The target is a bacterial antibiotic biosynthesis monooxygenase, and the binder is a 91-residue minibinder.

Target sequence: MYGLIAKLTAVPNKREELIKILEEGTKNMPGCRSYILAKDAADENVVWVTEIWDRAESHDASLSLATVKDSVARAKPLIAGFEKVAVTNPVGGVGFPSAS

Starting binder sequence: MSEENVRKIKRLIRAFFETDDEKEERAIILELREIFEEEGGEKVVEFFERQLEKYKKKYKGSKKKRKKNAQLFANVAAYQNDELFLKYYNI

Here is the predicted structure of the unmutated complex.
Amino acid sequence: MYGLIAKLTAVPNKREELIKILEEGTKNMPGCRSYILAKDAADENVVWVTEIWDRAESHDASLSLATVKDSVARAKPLIAGFEKVAVTNPVGGVGFPSAS
Amino acid sequence: MSEENVRKIKRLIRAFFETDDEKEERAIILELREIFEEEGGEKVVEFFERQLEKYKKKYKGSKKKRKKNAQLFANVAAYQNDELFLKYYNI
């Protein structure tokens, strides 16, 4: 499996809107096993994104989806910063996603 | 590109590498994006990338500073092109 941990920083006062756009645009992505958005507890502008994919190629292919392209275009002006914190190989745990 | 904007870009990049404050980093990124929207064009991108290359060489032995260099590239230079921005996010 292919895992991503990313840190997104919203422009001031836009974190909720950014979350809404990303949540709406990432539904029904082939090969996506988990896509979790979380607010940072200390920084009001920070959103954490934790992703699990069956393969890296499925993640690459998602960028060609019309819904993802639209969401990225709408989200882009709301993003003051982006950092890919880690690339991982998820192996298990409580709540670990199974194949559908 | 104006001499004023050349000096602003150099100052902002230096400030980005010198600060430990994430809020200041975000403000610098936004200010750099404004300069790129004002100037536009291939010459601004080339100048910015040359500055980043200088800092990459200067901080070759620092993981923290290399991460800062990558952040500037992604959030300012790659930001100018949707496909490149998405590719950074994907790698």

Every structure and every change in binding described here is a computed prediction; none has been checked by measurement.

The first variant carries three substitutions in the binder: Y79K, Y89V and N90D. In the starting design, Y79 on helix 4 lies against the target's K76 and hydrogen-bonds to it through both its backbone and its side chain. Y89 on helix 5 covers the target's F82, and N90, in the loop just after, rests on the target's H59 and L63. Modeling suggests that, upon Y79K, Y89V and N90D together, the binder loses affinity for the target. The pose is too uncertain to read new contacts from. One plausible factor is charge, since K79 would place a positive group beside the target's own K76, but the three substitutions can't be separated. The starting design remains the incumbent.

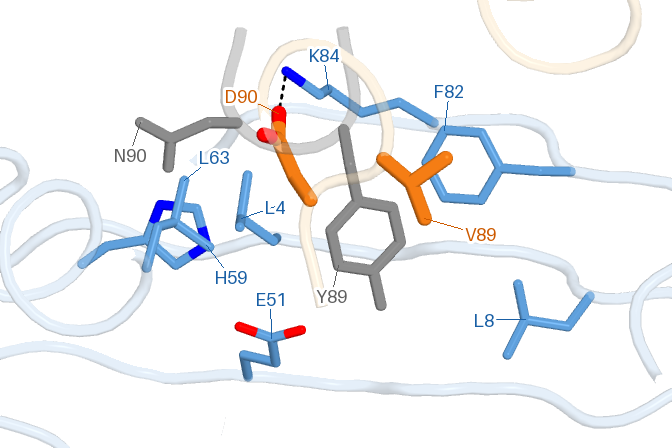
Binder substitutions N90D and Y89V, old side chains in gray and new ones in orange, with target residues L4, L8, E51, H59, L63, F82 and K84 in blue. The close-ups each come from a single predicted structure, whose polar contacts are dashed; some don't hold up in repeat predictions, and the text doesn't count them.

Next comes a single substitution, Q71V, on binder helix 4. Q71 hydrogen-bonds to E83, on a strand of the target. For the binder in complex with the target, the Q71V variant is predicted to be an affinity-neutral change. V71 cannot make that hydrogen bond and has only marginal contact with E83. The likely inference is that the bond contributes little overall, perhaps because a polar side chain gives up water to form it. The incumbent is unchanged, with Q71 in place.

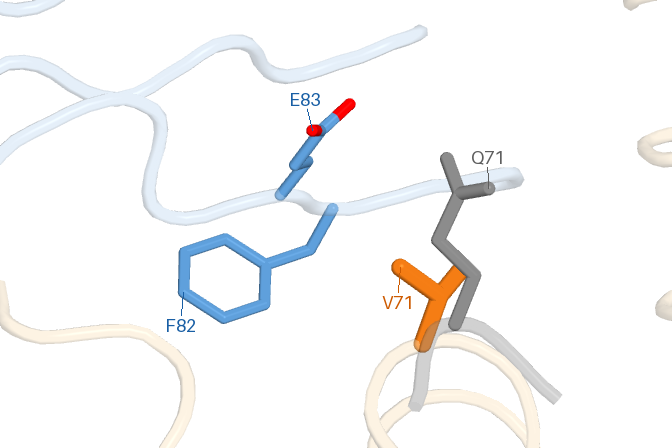
Binder substitution Q71V beside target residues F82 and E83.

The same position changes again in the next variant, which joins I29F + Q71L. I29, on binder helix 2, only grazes the target's A80, while Q71 still has its hydrogen bond to E83. As a result of I29F + Q71L, affinity is predicted to increase. F29 now sits against the target's G81, and L71 lies along E83. A reasonable inference is that the pair adds nonpolar surface at the edge of the interface, though the model doesn't show how much each substitution contributes. Both are carried forward, and this variant is the new incumbent.

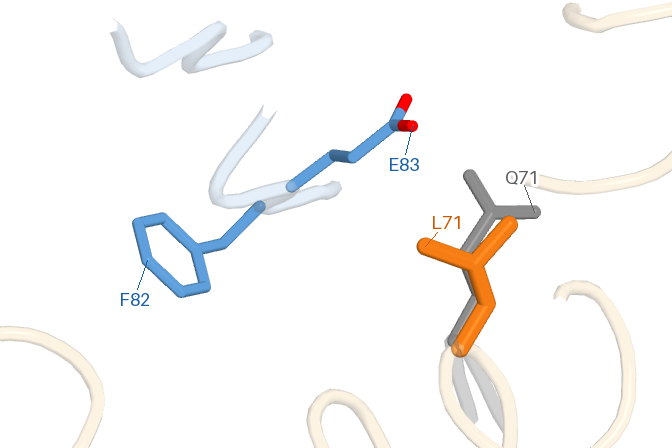
Binder substitution Q71L beside target residues F82 and E83.

E22D + K87G follows. E22, on binder helix 2, forms a salt bridge with the target's K7. K87, on helix 5, has only slight contact with the target's L63. Modeling suggests that, upon E22D + K87G, the binder retains its affinity for the target. D22 keeps the salt bridge with K7, and G87 has no lasting contact. Aspartate carries the same negative charge as glutamate on a shorter side chain, which probably explains why the pairing survives. Neither substitution is carried forward.

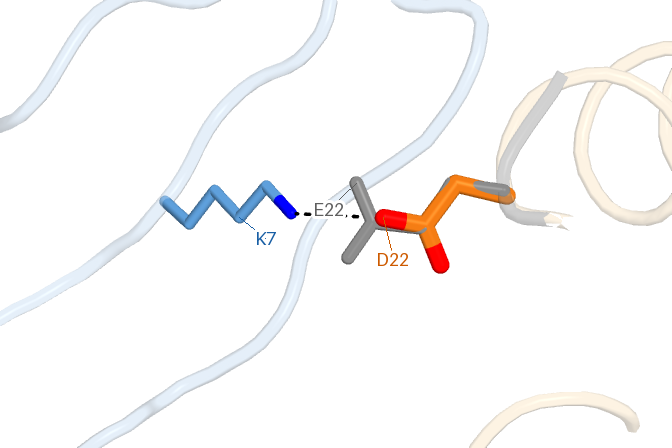
Binder substitution E22D beside target residue K7.

The next variant makes three substitutions, L30S + R33Q + L71T. L30 and R33 are on binder helix 2: L30 packs against the target's A80, and the R33 side chain hydrogen-bonds to the backbone of I79, in a target loop. L71 lies along E83. For the binder in complex with the target, the L30S + R33Q + L71T variant is predicted to be a strongly affinity-reducing change. No reliable placement emerges, so the new contacts are unknown. All three side chains become smaller or lose charge, and the shared loss of reach and nonpolar surface may be to blame. The incumbent keeps L30, R33 and L71.

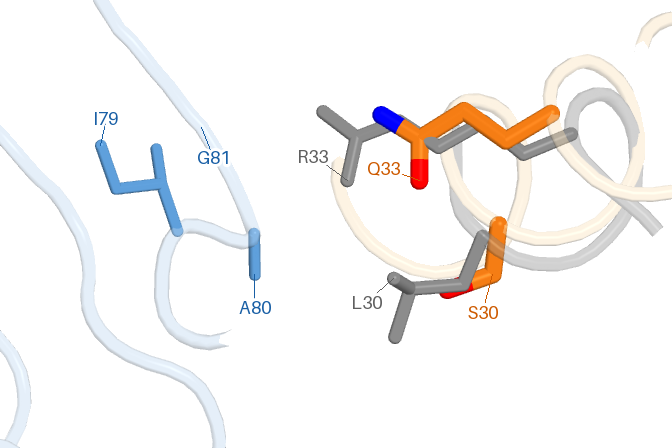
Binder substitutions R33Q and L30S beside target residues I79, A80 and G81.

K67R + F85Y + N90E is tried next. K67, on binder helix 4, is only in passing contact with the target's E83. F85, on helix 5, packs on V72 and K76 of a target helix, and N90 has a slight contact with H59. As a result of K67R + F85Y + N90E, affinity is predicted to increase by a large margin. R67 forms a salt bridge with E83. Y85 keeps its two contacts and adds F82. E90 pairs with the target's K84, packs on L63 and hydrogen-bonds to H59 through its backbone. The side-chain hydrogen bond from Y79 to the backbone of K76 disappears. Two new pairings of opposite charge are a likely part of the gain, but the contributions remain entangled. All three substitutions join the incumbent.

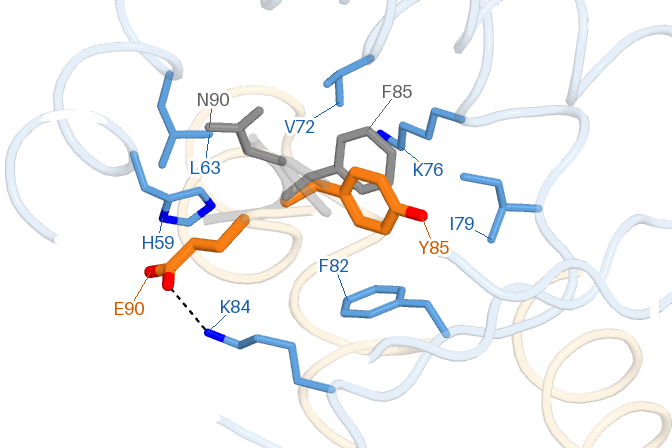
Binder substitutions N90E and F85Y beside target residues H59, L63, V72, K76, I79, F82 and K84.

E22D returns in the next variant, now with L71Q and A78F. E22 is paired with K7 and L71 lies along E83, while A78, on binder helix 4, has no lasting contact with the target. Modeling suggests that, upon E22D + L71Q + A78F, the binder loses a great deal of affinity for the target. The pose is again unreliable. E22D was tolerated earlier alongside K87G, so suspicion falls more on the other two; F78 is much bulkier than alanine and may crowd its surroundings. That remains a guess, and the incumbent stands.

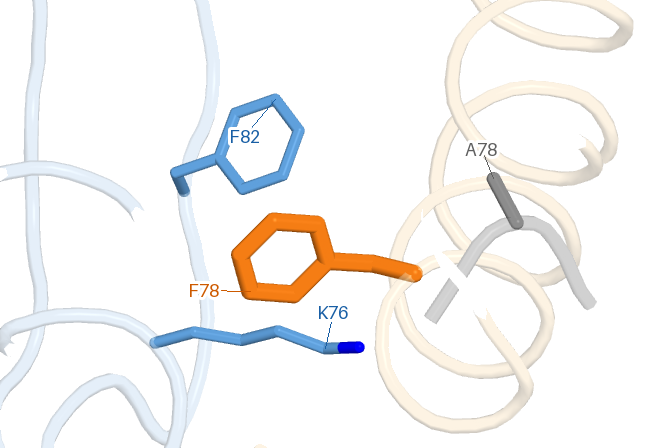
Binder substitution A78F, with the variant laid onto the earlier design's pose, beside target residues K76 and F82.

A single substitution on binder helix 2 follows: R26K. R26 packs on the target's T9 and forms a salt bridge with D43, in a target loop. For the binder in complex with the target, the R26K variant is predicted to be an affinity-enhancing change. K26 gives up the salt bridge but keeps T9 and gains contact with A80 and G81, while Y89 loses its contact with L8. Lysine keeps the positive charge, and its flexible, largely nonpolar chain may suit this small-residue surface better than pairing with D43 does. K26 is carried forward in the new incumbent.

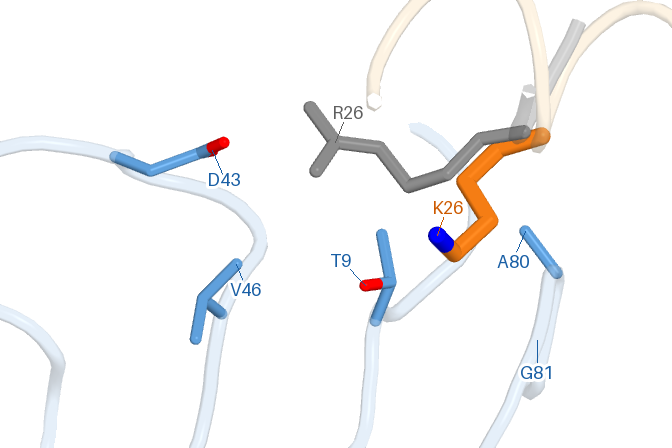
Binder substitution R26K beside target residues T9, D43, V46, A80 and G81.

R67N + L71Y comes next, both on binder helix 4. R67 packs on the target's E83 and forms a salt bridge with it, and L71 lies along the same residue. As a result of R67N + L71Y, affinity is predicted to decrease sharply. The variant has no trustworthy pose. N67 is uncharged and so cannot form the salt bridge with E83, which is a likely part of the loss; the effect of the larger Y71 can't be told apart from it. The incumbent keeps R67 and L71.

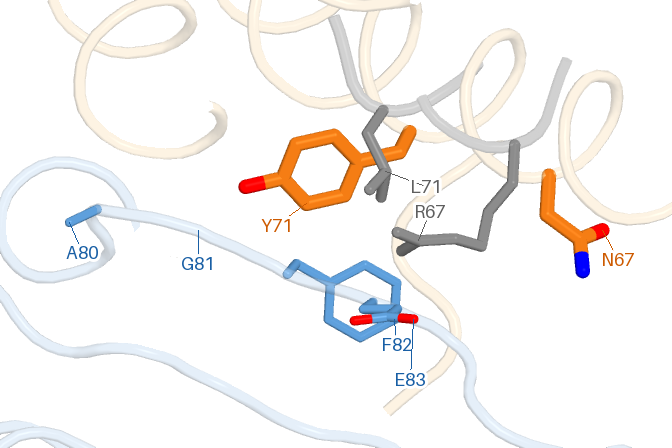
Binder substitutions L71Y and R67N beside target residues A80, G81, F82 and E83.

The next variant combines R33I + Y89I + I91L. The R33 side chain hydrogen-bonds to the backbone of the target's I79 and A80. Y89 packs on V72 and F82. I91, at the binder's C-terminal end, packs on A6, V49 and F82 and forms a backbone hydrogen bond to Y35. Modeling suggests that, upon R33I + Y89I + I91L, the binder loses affinity for the target by a wide margin. Its contacts can't be read with confidence. Isoleucine at 33 has no polar group to hydrogen-bond with the target's backbone, which may account for some of the loss. The incumbent is unchanged.

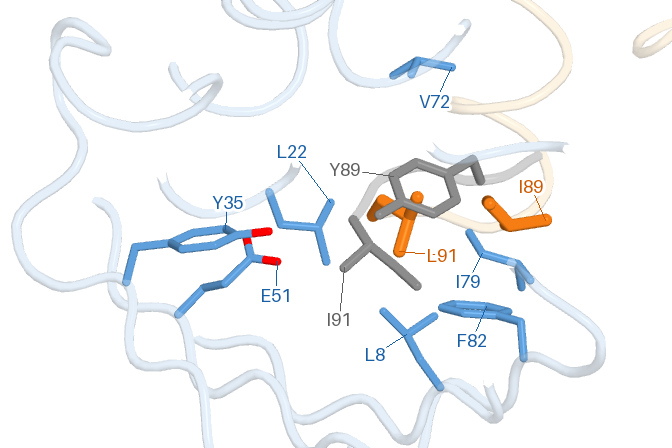
Binder substitutions I91L and Y89I beside target residues L8, L22, Y35, E51, V72, I79 and F82.

E90Q tests the binder's loop residue alone. E90 hydrogen-bonds to the target's H59 through its backbone and forms a salt bridge with K84. For the binder in complex with the target, the E90Q variant is predicted to be an affinity-neutral change. Q90 keeps the backbone hydrogen bond and packs on L63, but the salt bridge is gone. The inference is that the charge pairing with K84 adds little by itself, with the retained contacts making up for it. E90 stays in the incumbent.

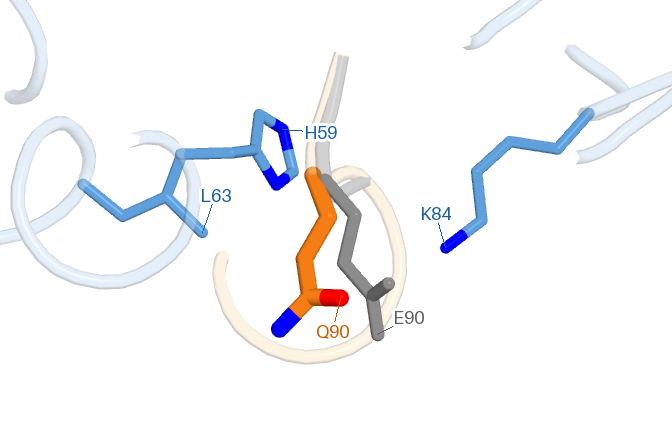
Binder substitution E90Q beside target residues H59, L63 and K84.

Position 26 is revisited with K26D. K26 touches the target's T9, A80 and G81. As a result of K26D, affinity is predicted to fall steeply. D26 still reaches T9 but loses A80 and G81. Elsewhere, E90 gains a contact with H59, and I91 loses its backbone hydrogen bond to Y35. Aspartate is shorter, and it puts a negative charge where arginine earlier paired with the target's D43, so repulsion is a plausible cause. This was the only substitution, so the predicted loss belongs to it. K26 remains.

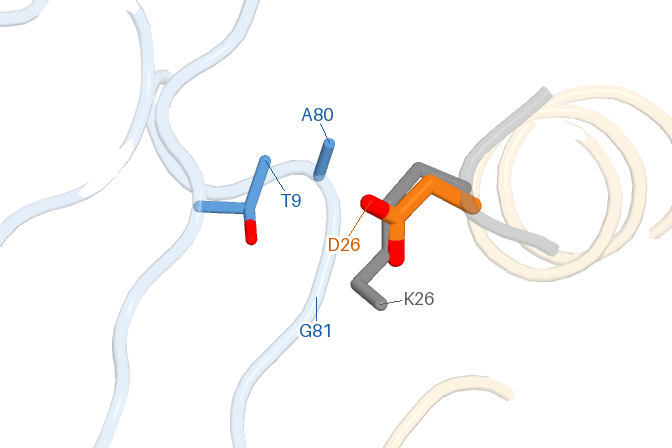
Binder substitution K26D beside target residues T9, A80 and G81.

Three substitutions come together in E22W + R33I + L86M. E22 pairs with K7, and the R33 side chain hydrogen-bonds to the backbone of I79 and A80. L86, on binder helix 5, packs on the target's K69 and V72. Modeling suggests that, upon E22W + R33I + L86M, the binder loses much of its affinity for the target. No dependable pose is available. Tryptophan is neutral and can't replace the salt bridge with K7, a likely contributor, but the three effects are inseparable. The incumbent stands.

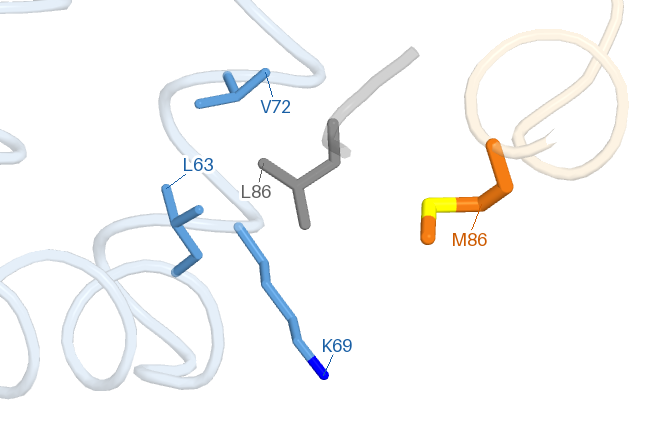
Binder substitution L86M, with the variant laid onto the earlier design's pose, beside target residues L63, K69 and V72.

Y85F removes a single hydroxyl group from binder helix 5. Y85 packs on the target's V72, K76 and F82. For the binder in complex with the target, the Y85F variant is predicted to be an affinity-reducing change. F85 keeps all three contacts. Y79 regains its side-chain hydrogen bond to the backbone of K76, Y88 touches F82 and E90 touches H59, while I91 loses its backbone hydrogen bond to Y35. The contacts don't clearly explain the loss; the hydroxyl's polarity may matter in a way they don't show. Y85 is kept.

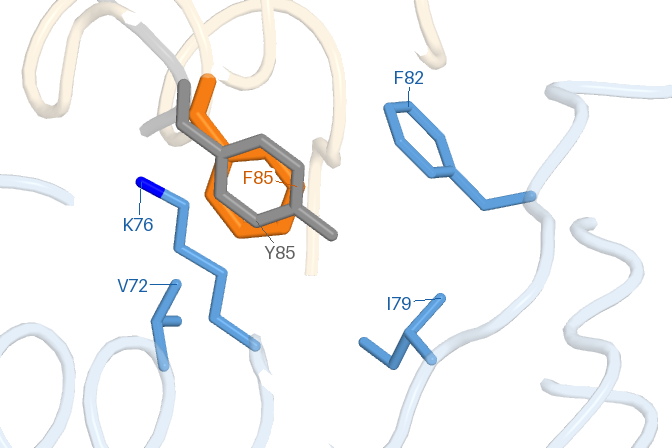
Binder substitution Y85F beside target residues V72, K76, I79 and F82.

L71K + I91Y is next. L71 lies along the target's E83, and I91 packs on A6, V49 and F82 while its backbone hydrogen-bonds to Y35. As a result of L71K + I91Y, affinity is predicted to drop heavily. The new arrangement can't be modeled with confidence. K71 has the charge to attract E83, so charge at that site doesn't explain the result; the bulk of Y91 in a spot that holds isoleucine is one possible cause. Neither substitution is adopted.

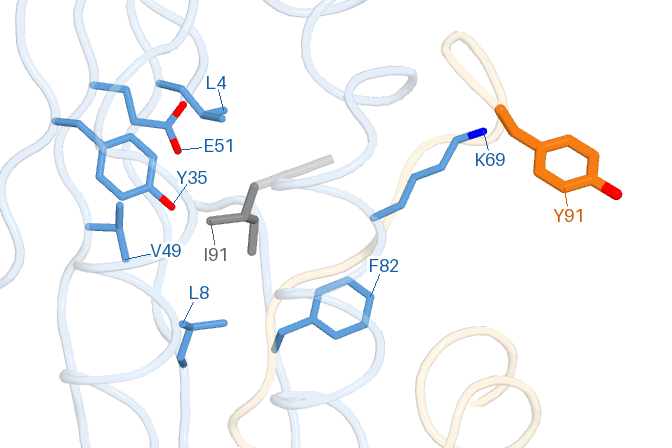
Binder substitution I91Y, with the variant laid onto the earlier design's pose, beside target residues L4, L8, Y35, V49, E51, K69 and F82.

L86V then changes one residue on binder helix 5. L86 packs on the target's K69 and V72. Modeling suggests that, upon L86V, the binder loses affinity for the target, and by a large amount. The pose is not dependable enough to show what V86 touches. Valine is smaller than leucine and probably fills this contact less well. Since nothing else changed, the predicted loss can be assigned to this substitution, and L86 stays.

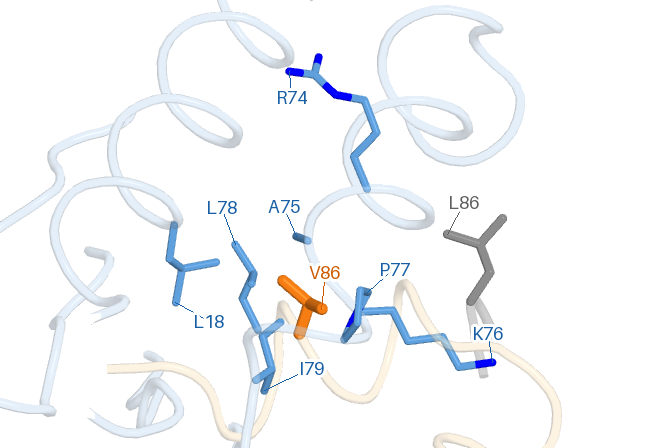
Binder substitution L86V, with the variant laid onto the earlier design's pose, beside target residues L18, R74, A75, K76, P77, L78 and I79.

The best design overall is therefore the incumbent that arose with R26K. It combines I29F, Q71L, K67R, F85Y, N90E and R26K, and is predicted to bind far better than the starting design. Its modeled interface is confident, though whether it binds in reality is unknown.

Final binder sequence: MSEENVRKIKRLIRAFFETDDEKEEKAIFLELREIFEEEGGEKVVEFFERQLEKYKKKYKGSKKKRRKNALLFANVAAYQNDELYLKYYEI

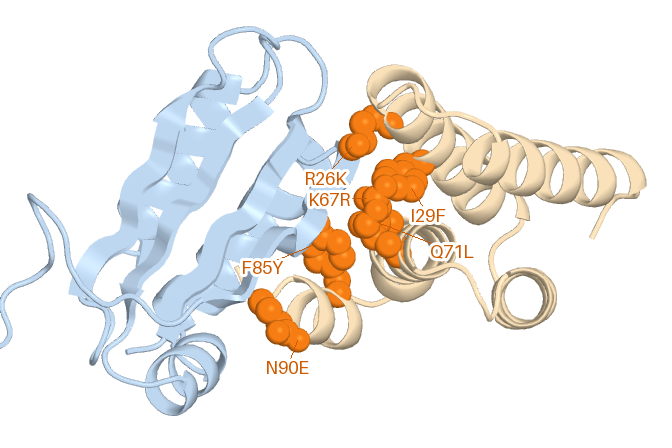
The whole final complex, with the target in pale blue, the binder in pale orange and the side chains that differ from the start shown as orange spheres.

For this target, the predictions favor a binder whose helices 2, 4 and 5 each bring a different chemistry. On helix 2, position 26 calls for a long, positively charged side chain: lysine is favored over arginine, and aspartate is strongly disfavored, all in single substitutions. Position 22 favors an acid to pair with the target's K7, and aspartate appears to serve as well as glutamate. Leucine at 30 and arginine at 33 look worth keeping, although their replacements were only tried in company.

On helix 5, leucine at 86 is the clearest requirement, since valine alone is predicted to cost a great deal. Tyrosine at 85 is favored over phenylalanine, for reasons the contacts leave open. Tyrosine at 89 and isoleucine at 91 cover the nonpolar patch around the target's F82, and every variant that changed them fared worse, though always with other substitutions present.

On helix 4, arginine at 67 suits the target's E83. Leucine at 71 belongs to the best design, but valine matched glutamine there early on, so its own share is unsettled. At 90, glutamate and glutamine are predicted to be equivalent, which points to the backbone hydrogen bond to H59 and nearby packing more than to charge. What to avoid, on these predictions, is negative charge at 26 and a trimmed side chain at 86; with less certainty, also lysine at 79 beside the target's K76 and the loss of arginine at 33.